# Substitutions in a nanobody against a Hyphomicrobiales phosphohydrolase

Target, a phosphohydrolase from Hyphomicrobiales: MVAASAELARIEGVSGPDLLELLTAAWFHDLGYVETRDGHEAVSARLAGDVLPGFGYAPDAVARIQRLILATRMPHAPADLGAMILVDADLDTLGRADYPEWQDRLRAELAAFGQEYAPRDWYRRQHEFLSGHRYFTAAQRTRRAQGLARNRRALALLLAQPDLG

Starting nanobody (the binder), numbered sequentially along its chain: QVQLVESGGGLVQAGASLRLSCAASGSKSLRGIFVLGWYRQAPGKQRELVAAIHFFVGFTNYADSVKGRFTISRDRAKNMVYLQMNSLKPEDTAVYYCNFERRVMQYVLQSWGQGTQVTVSS

Predicted structure:
């Protein structure tokens, strides 16, 4: 997430203090998992509020970082460029050319951790997730929108096979 | 496969200390682990979080009932998680489970140990 956020920030012209705040939000956005899976974004924002003043962040910078962390909560409704960059970076994988191999490896890894999905159930879940997604920044649409559409179509073709298990 | 093995449980008197250890074994599936935790389950109750630690940043979280008494730590080189339990109380009696979490995009992968019994007599 941090690397994809940095790349989109460069393309979208985000620099200086705004870039620092954006990357800080990317670093903190999933820390709340130490407390909870559901609502971890709110916990991550609170942890940022607890820690960042000790590193010299001013209260208004902390508030902006907290808002950016909260924007990663589903369903995505980012209100500004920084938030749009974060949510686009969070789901960069969906538009990549290696997504078909990546999602097959993910299914295999989930199975190794005892979370098994039958192929039809798996591809249906992936197809639904890709179908409900769009990229918010012009940079990410240019980079990934065609790949997202191609990946969604490939899943639909797999689901059309009558003997898919 | 990731295998988690807990050790260090036992029967102790109230006020005593125990140290639980959790060893993770397995191939490349341990890479990218970002949350390690201890959970416990008393008879007839739901499994509850006791303590968790963020693998990269080292942030900790404790249940209110154990704050000041329990300390979670990890050894990243050895893939070990520890729970130091001081000032044990009868209400700490439970099976204690080690948990490793990884996040891959929107998916959270969890692995659980078989558990180790901790019994605290009054």

All structures and outcomes here were computed by comparing predicted interfaces, and none was measured.

## Step 1: Q106I

Q106I replaced a polar amide in the binder's CDR3 with a branched hydrocarbon. Q106 had no assignable contacts, since the starting design could not be placed reliably on the target. Carrying Q106I, the binder was predicted to bind much like the starting design. Its placement remained uncertain, and the substitution was dropped.

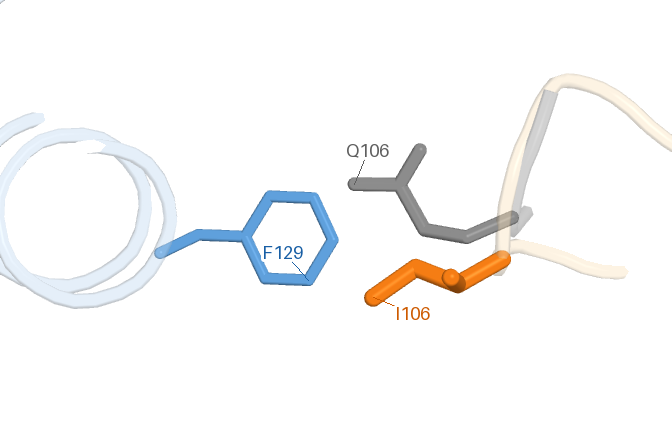
Q106I near target F129, with the old side chain in gray, the new one in orange and target residues in blue. Only one of the repeated predictions is pictured each time, with dashes for its possible hydrogen bonds; the text goes by what most predictions agree on, which may be fewer bonds.

## Step 2: L109K

L109K put a positive charge in place of a CDR3 leucine whose partners were also unknown. The complex was predicted to form less readily, and L109 stayed. The variant had no dependable placement, so any need for a nonpolar side chain here was only conjecture.

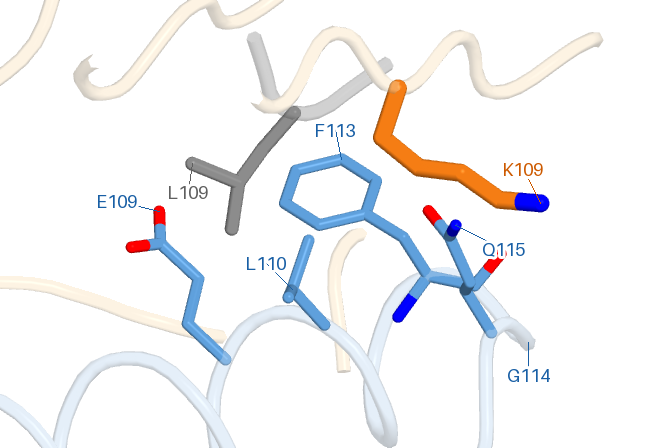
L109K with target E109, L110, F113 and Q115.

## Step 3: Y107W+L109R

Y107W+L109R enlarged an aromatic ring and added a charge in CDR3, at two positions without established contacts. The pair decreased the binder's predicted affinity and was discarded. The binding geometry was still unresolved. Both losing variants had put a cation at binder position 109, which suggested a common cause, although the tryptophan may have contributed.

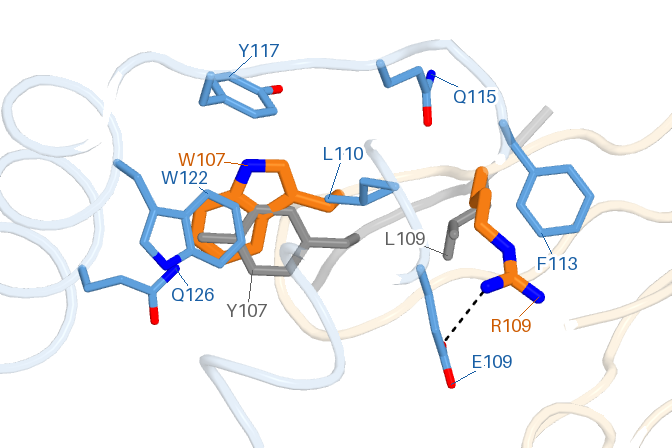
Y107W+L109R with target E109, L110, F113, Y117, W122 and Q126.

## Step 4: M105T

M105T exchanged a flexible CDR3 methionine, as yet without known partners, for a short, polar threonine. The sequence containing it was predicted to bind about as tightly as the starting design. The threonine lay against target F129, but this contact brought no evident advantage, and M105 was retained.

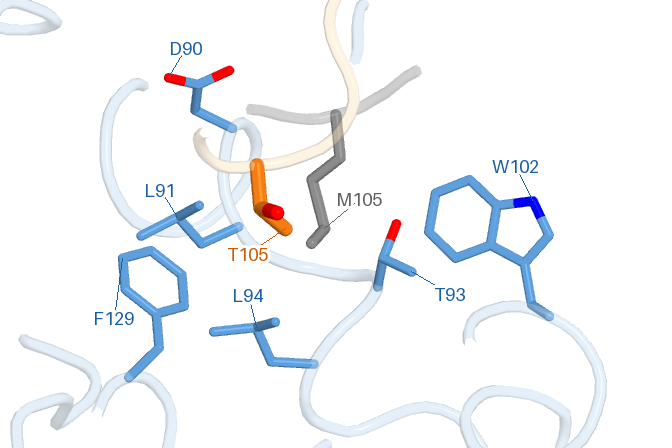
M105T with target L91, L94, W102 and F129.

## Step 5: N61R

N61R lengthened a CDR2 side chain and gave it a positive charge. The original asparagine had no reliable location on the target. The resulting binder was expected to grip about as firmly as before. The arginine touched target V34 and E35 without forming a salt bridge to the glutamate, perhaps explaining why the charge added little. It was not adopted.

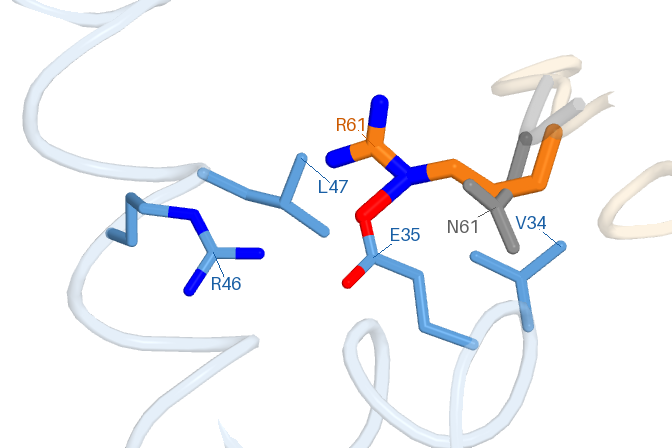
N61R with target V34, E35, R46 and L47.

## Step 6: Y107F

Y107F removed the hydroxyl from the CDR3 tyrosine, whose contacts were still undefined. The predicted interaction roughly matched that of the starting design, which remained the best so far. The phenylalanine rested against target L106. The hydroxyl seemed dispensable at this stage, though a poorly placed reference made this a weak test.

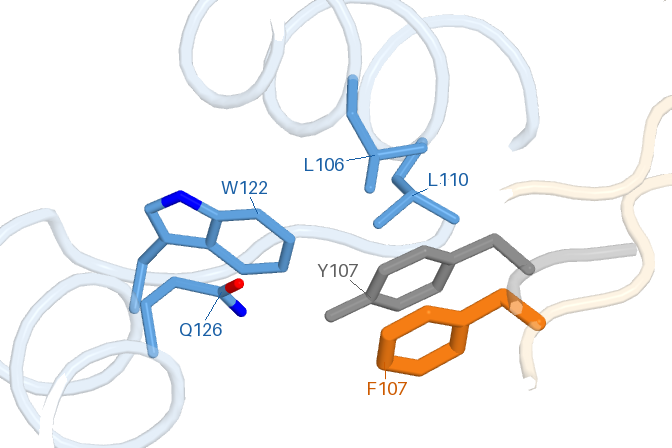
Y107F with target L106, L110, W122 and Q126.

## Step 7: S29L

S29L replaced a small polar residue in CDR1, again without known partners, with a larger nonpolar one. Carrying it, the binder was predicted to bind better, and it became the best design so far. The leucine made no consistent contact with the target, so direct contacts did not explain the gain. An effect on the shape of the loop was one possibility.

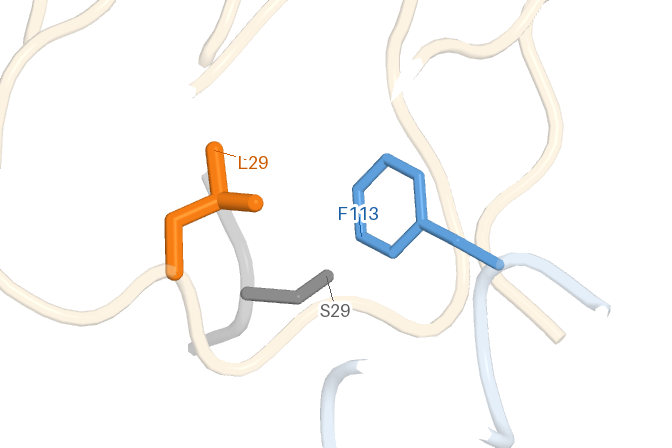
S29L near target F113.

## Step 8: L30A+V35P

The best design so far now had assignable contacts. L30A+V35P altered two CDR1 residues: L30 had grazed target R105, and V35 had lain against target Y33 and V34. With both substitutions, the complex was predicted to form less readily, and they were rejected. The binder could no longer be placed with confidence. Proline restricts the backbone and lacks an amide hydrogen, so it may have distorted a contacting segment, but the alanine's effect could not be separated.

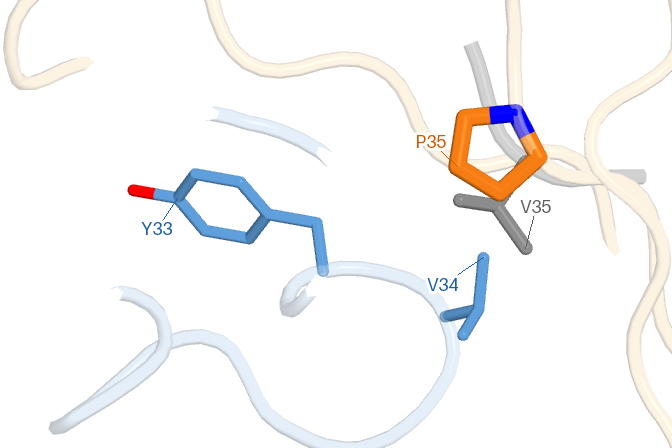
V35P with target Y33 and V34.

## Step 9: I33K

I33K introduced a positive charge in CDR1, where the isoleucine had leaned against target D30 and Y33. The substitution increased the predicted affinity and was carried forward. The lysine formed a salt bridge with target D30 and a hydrogen bond to the backbone of target W27.

Elsewhere, binder Q1 reached target F113, while hydrogen bonds from binder H54 to target D30 and from binder N61 to the target V34 backbone disappeared. Giving the aspartate a charged partner in place of a hydrocarbon probably outweighed those losses.

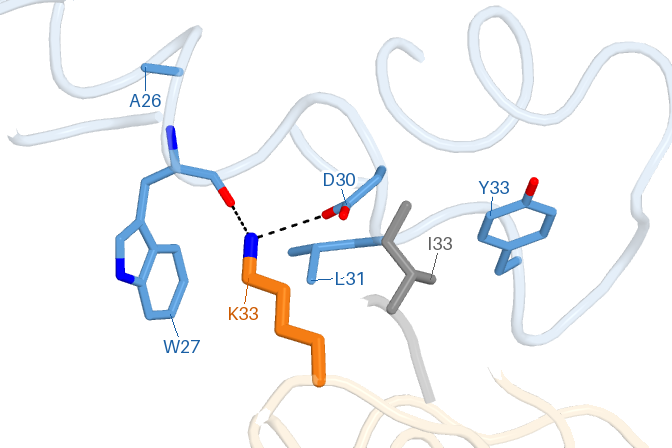
I33K with target W27, D30, L31 and Y33.

## Step 10: Q106M

Q106M placed a nonpolar side chain of similar length where the CDR3 glutamine touched target F129. The new sequence was predicted to bind with essentially unchanged tightness, and Q106 stayed. Methionine met the same ring. Together with the similar result for isoleucine, this suggested that the position was fairly indifferent to polarity.

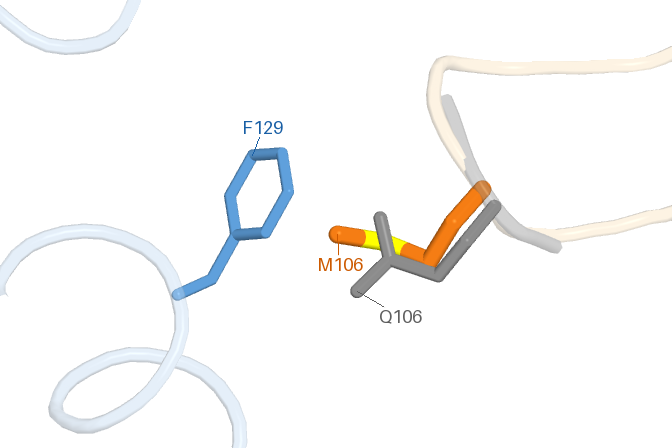
Q106M beside target F129.

## Step 11: N61S+Y107L

N61S+Y107L shortened one side chain in CDR2 and another in CDR3. Binder N61 had touched target E35, while binder Y107 had nestled among target L106, L110, Y117 and W122 and formed a hydrogen bond with target Q126. The pair yielded a binder predicted to grip far less firmly than the best design so far, and was discarded.

The model no longer gave a trustworthy placement. Leucine could supply neither the broad ring face nor the hydroxyl, making the loss of the well-connected tyrosine the likelier cause, although neither substitution was tested alone.

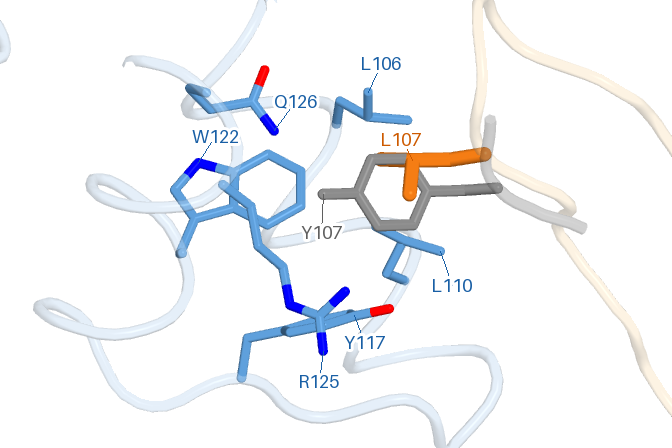
Y107L with target L106, L110, Y117, W122 and Q126.

## Step 12: V35I

V35I added one carbon to a CDR1 valine that, in the best design so far, contacted only target V34. Carrying it, the binder formed a stronger predicted interaction, and the substitution was kept. The isoleucine reached both Y33 and V34 of the target, although binder V108 lost contact with target R37. The extra carbon probably filled this nonpolar patch more fully while preserving valine's branching near the backbone.

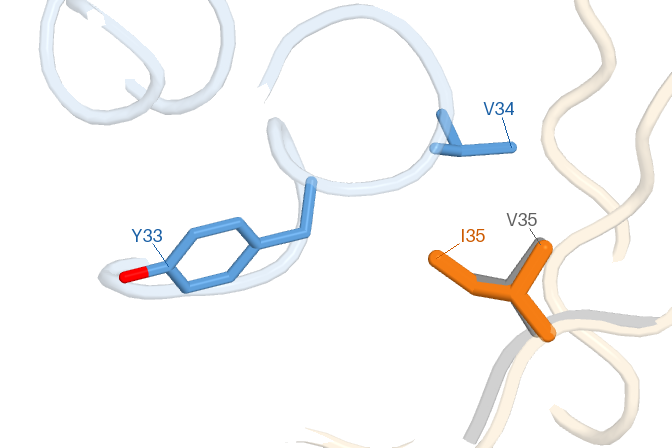
V35I with target Y33 and V34.

## Step 13: K33R+A52R

K33R+A52R introduced arginines into CDR1 and CDR2. Binder K33 had been salt-bridged to target D30, and binder A52 had only brushed target V34. Carrying both, the binder was predicted to bind better, and it became the best design so far.

Binder R33 kept the salt bridge and hydrogen-bonded to the target W27 backbone, while binder R52 bonded to the backbone of target Y33 and V34. Binder V108 regained target R37, the backbone of binder Q110 formed a hydrogen bond with target Q115, and binder R103 no longer lay close to the like charge of target R37. Arginine's long reach and multiple donors suit exposed backbone carbonyls, a plausible reason for the gain, but the two substitutions shared the credit.

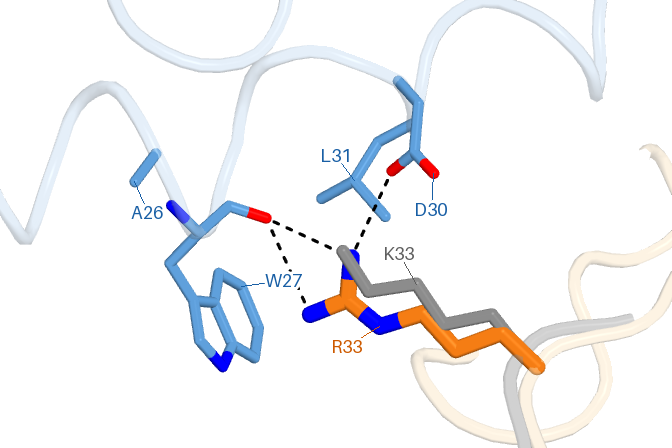
K33R with target A26, W27, D30 and L31.

## Step 14: V57A+R103P

V57A+R103P trimmed a CDR2 valine that touched target W27 and L31. It also removed a CDR3 arginine that formed a salt bridge with target D30 and both lay against and hydrogen-bonded to target Y33. The complex was predicted to form more readily, and both substitutions were carried forward.

Binder A57 retained target L31, and binder P103 still rested on target Y33. Binder F56 gained contact with target W27, while binder L109 lost target F113. The lost polar bonds made the result hard to explain from contacts alone. With binder R33 already serving target D30, a second cation may have been redundant; proline may also have stiffened CDR3, or alanine made room for binder F56.

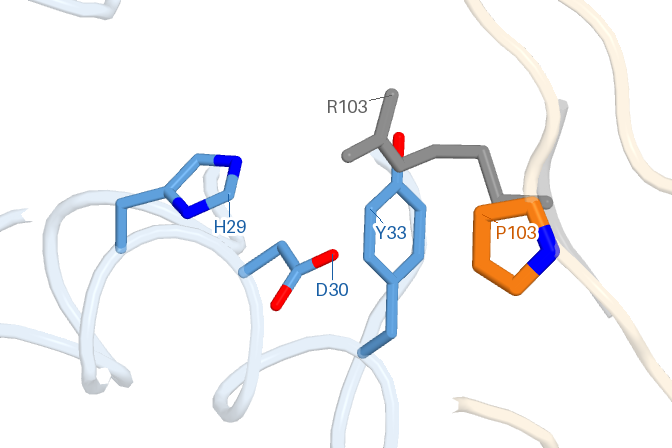
R103P with target H29, D30 and Y33.

## Step 15: H54L+F56L

H54L+F56L replaced two CDR2 rings with leucines. Binder H54 had covered target L31 and V34, and binder F56 had lain against target W27. The pair greatly decreased the predicted affinity and was rejected.

L54 kept the histidine's partners, but L56 found no stable contact. Binder I35 lost target V34, binder R52 lost its hydrogen bond to that residue's backbone, and binder A57 lost target L31, with only the return of binder L109 to target F113 in exchange. One or both rings apparently helped to seat the surrounding residues.

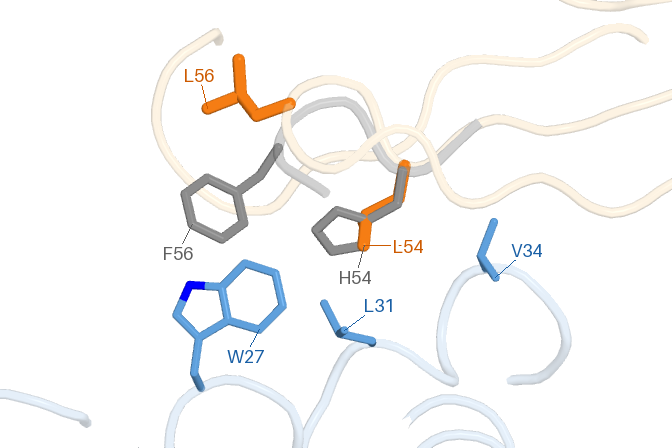
H54L+F56L with target W27, L31 and V34.

## Step 16: P103R+Q110E

P103R+Q110E restored one CDR3 arginine and added a negative charge further along the loop. Binder P103 had rested on target Y33, while binder Q110 had hydrogen-bonded to target R37 and, through its backbone, to target Q115. The sequence containing both was predicted to bind more loosely and was not kept.

Binder E110 formed a salt bridge with target R37 but lost the bond to target Q115. Binder R103 touched target Y33 without recovering its earlier polar bonds, and binder L109 regained target F113. The new ion pair apparently failed to offset the lost hydrogen bond or the lost proline, whose effects could not be distinguished.

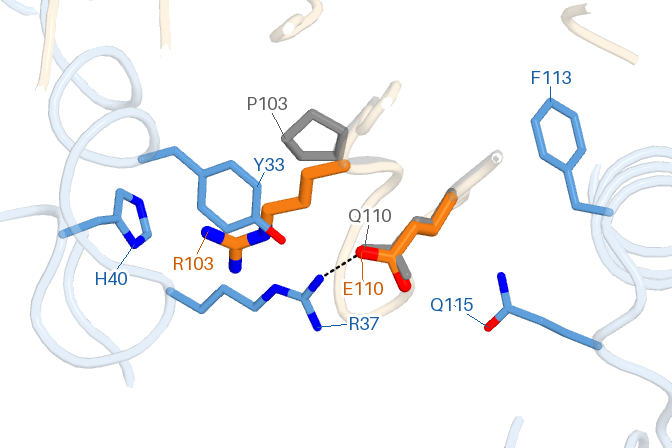
P103R+Q110E with target Y33, R37, F113 and Q115.

## The resulting design

The best design overall came from step 14 and differed from the start by S29L+I33R+V35I+A52R+V57A+R103P. It was predicted to bind far better than the starting nanobody, with a confidently modelled interface.

Final sequence: QVQLVESGGGLVQAGASLRLSCAASGSKLLRGRFILGWYRQAPGKQRELVARIHFFAGFTNYADSVKGRFTISRDRAKNMVYLQMNSLKPEDTAVYYCNFERPVMQYVLQSWGQGTQVTVSS

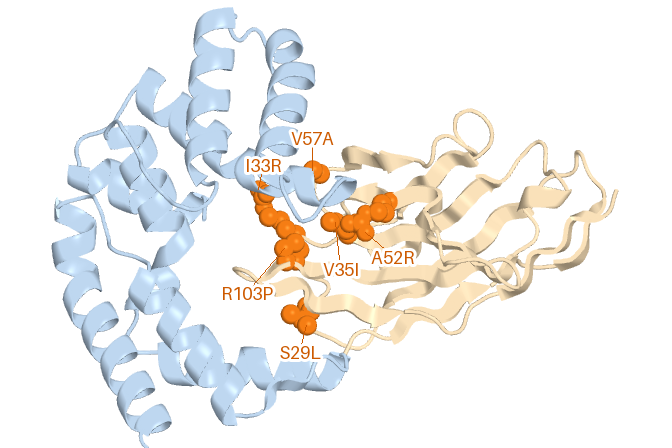
The whole final complex, with the target in pale blue, the binder in pale orange and side chains that differ from the start as orange spheres.

## What the target wants from a binder

Around target W27 to V34, the predictions favored positive side chains alongside close nonpolar packing. Binder position 33 wanted lysine or arginine to pair with target D30, and position 35 preferred isoleucine to valine against target Y33 and V34. Binder R52, bonding to the target backbone, and the compact A57 and P103 were favored as members of pairs. The binder's H54 and F56 rings were best retained, while its F59 covered target F28, L31, L47 and V51, a role no substitution tested.

On the CDR3 side, the predictions favored keeping an aromatic residue at binder position 107, among target L106, L110, Y117 and W122, with tyrosine also bonding to target Q126. Binder V104 and M105 met target W102, binder E101 and Q110 engaged target R37, and position 106 appeared tolerant. Leucine was favored at binder position 29, and in the final model both L29 and L109 touched the target helix bearing E109.

The predictions argued against a cation at binder position 109 and, less certainly because they came in pairs, against proline at 35, leucine in place of the rings at 54, 56 and 107, and P103R+Q110E. A new salt bridge did not by itself ensure better predicted binding.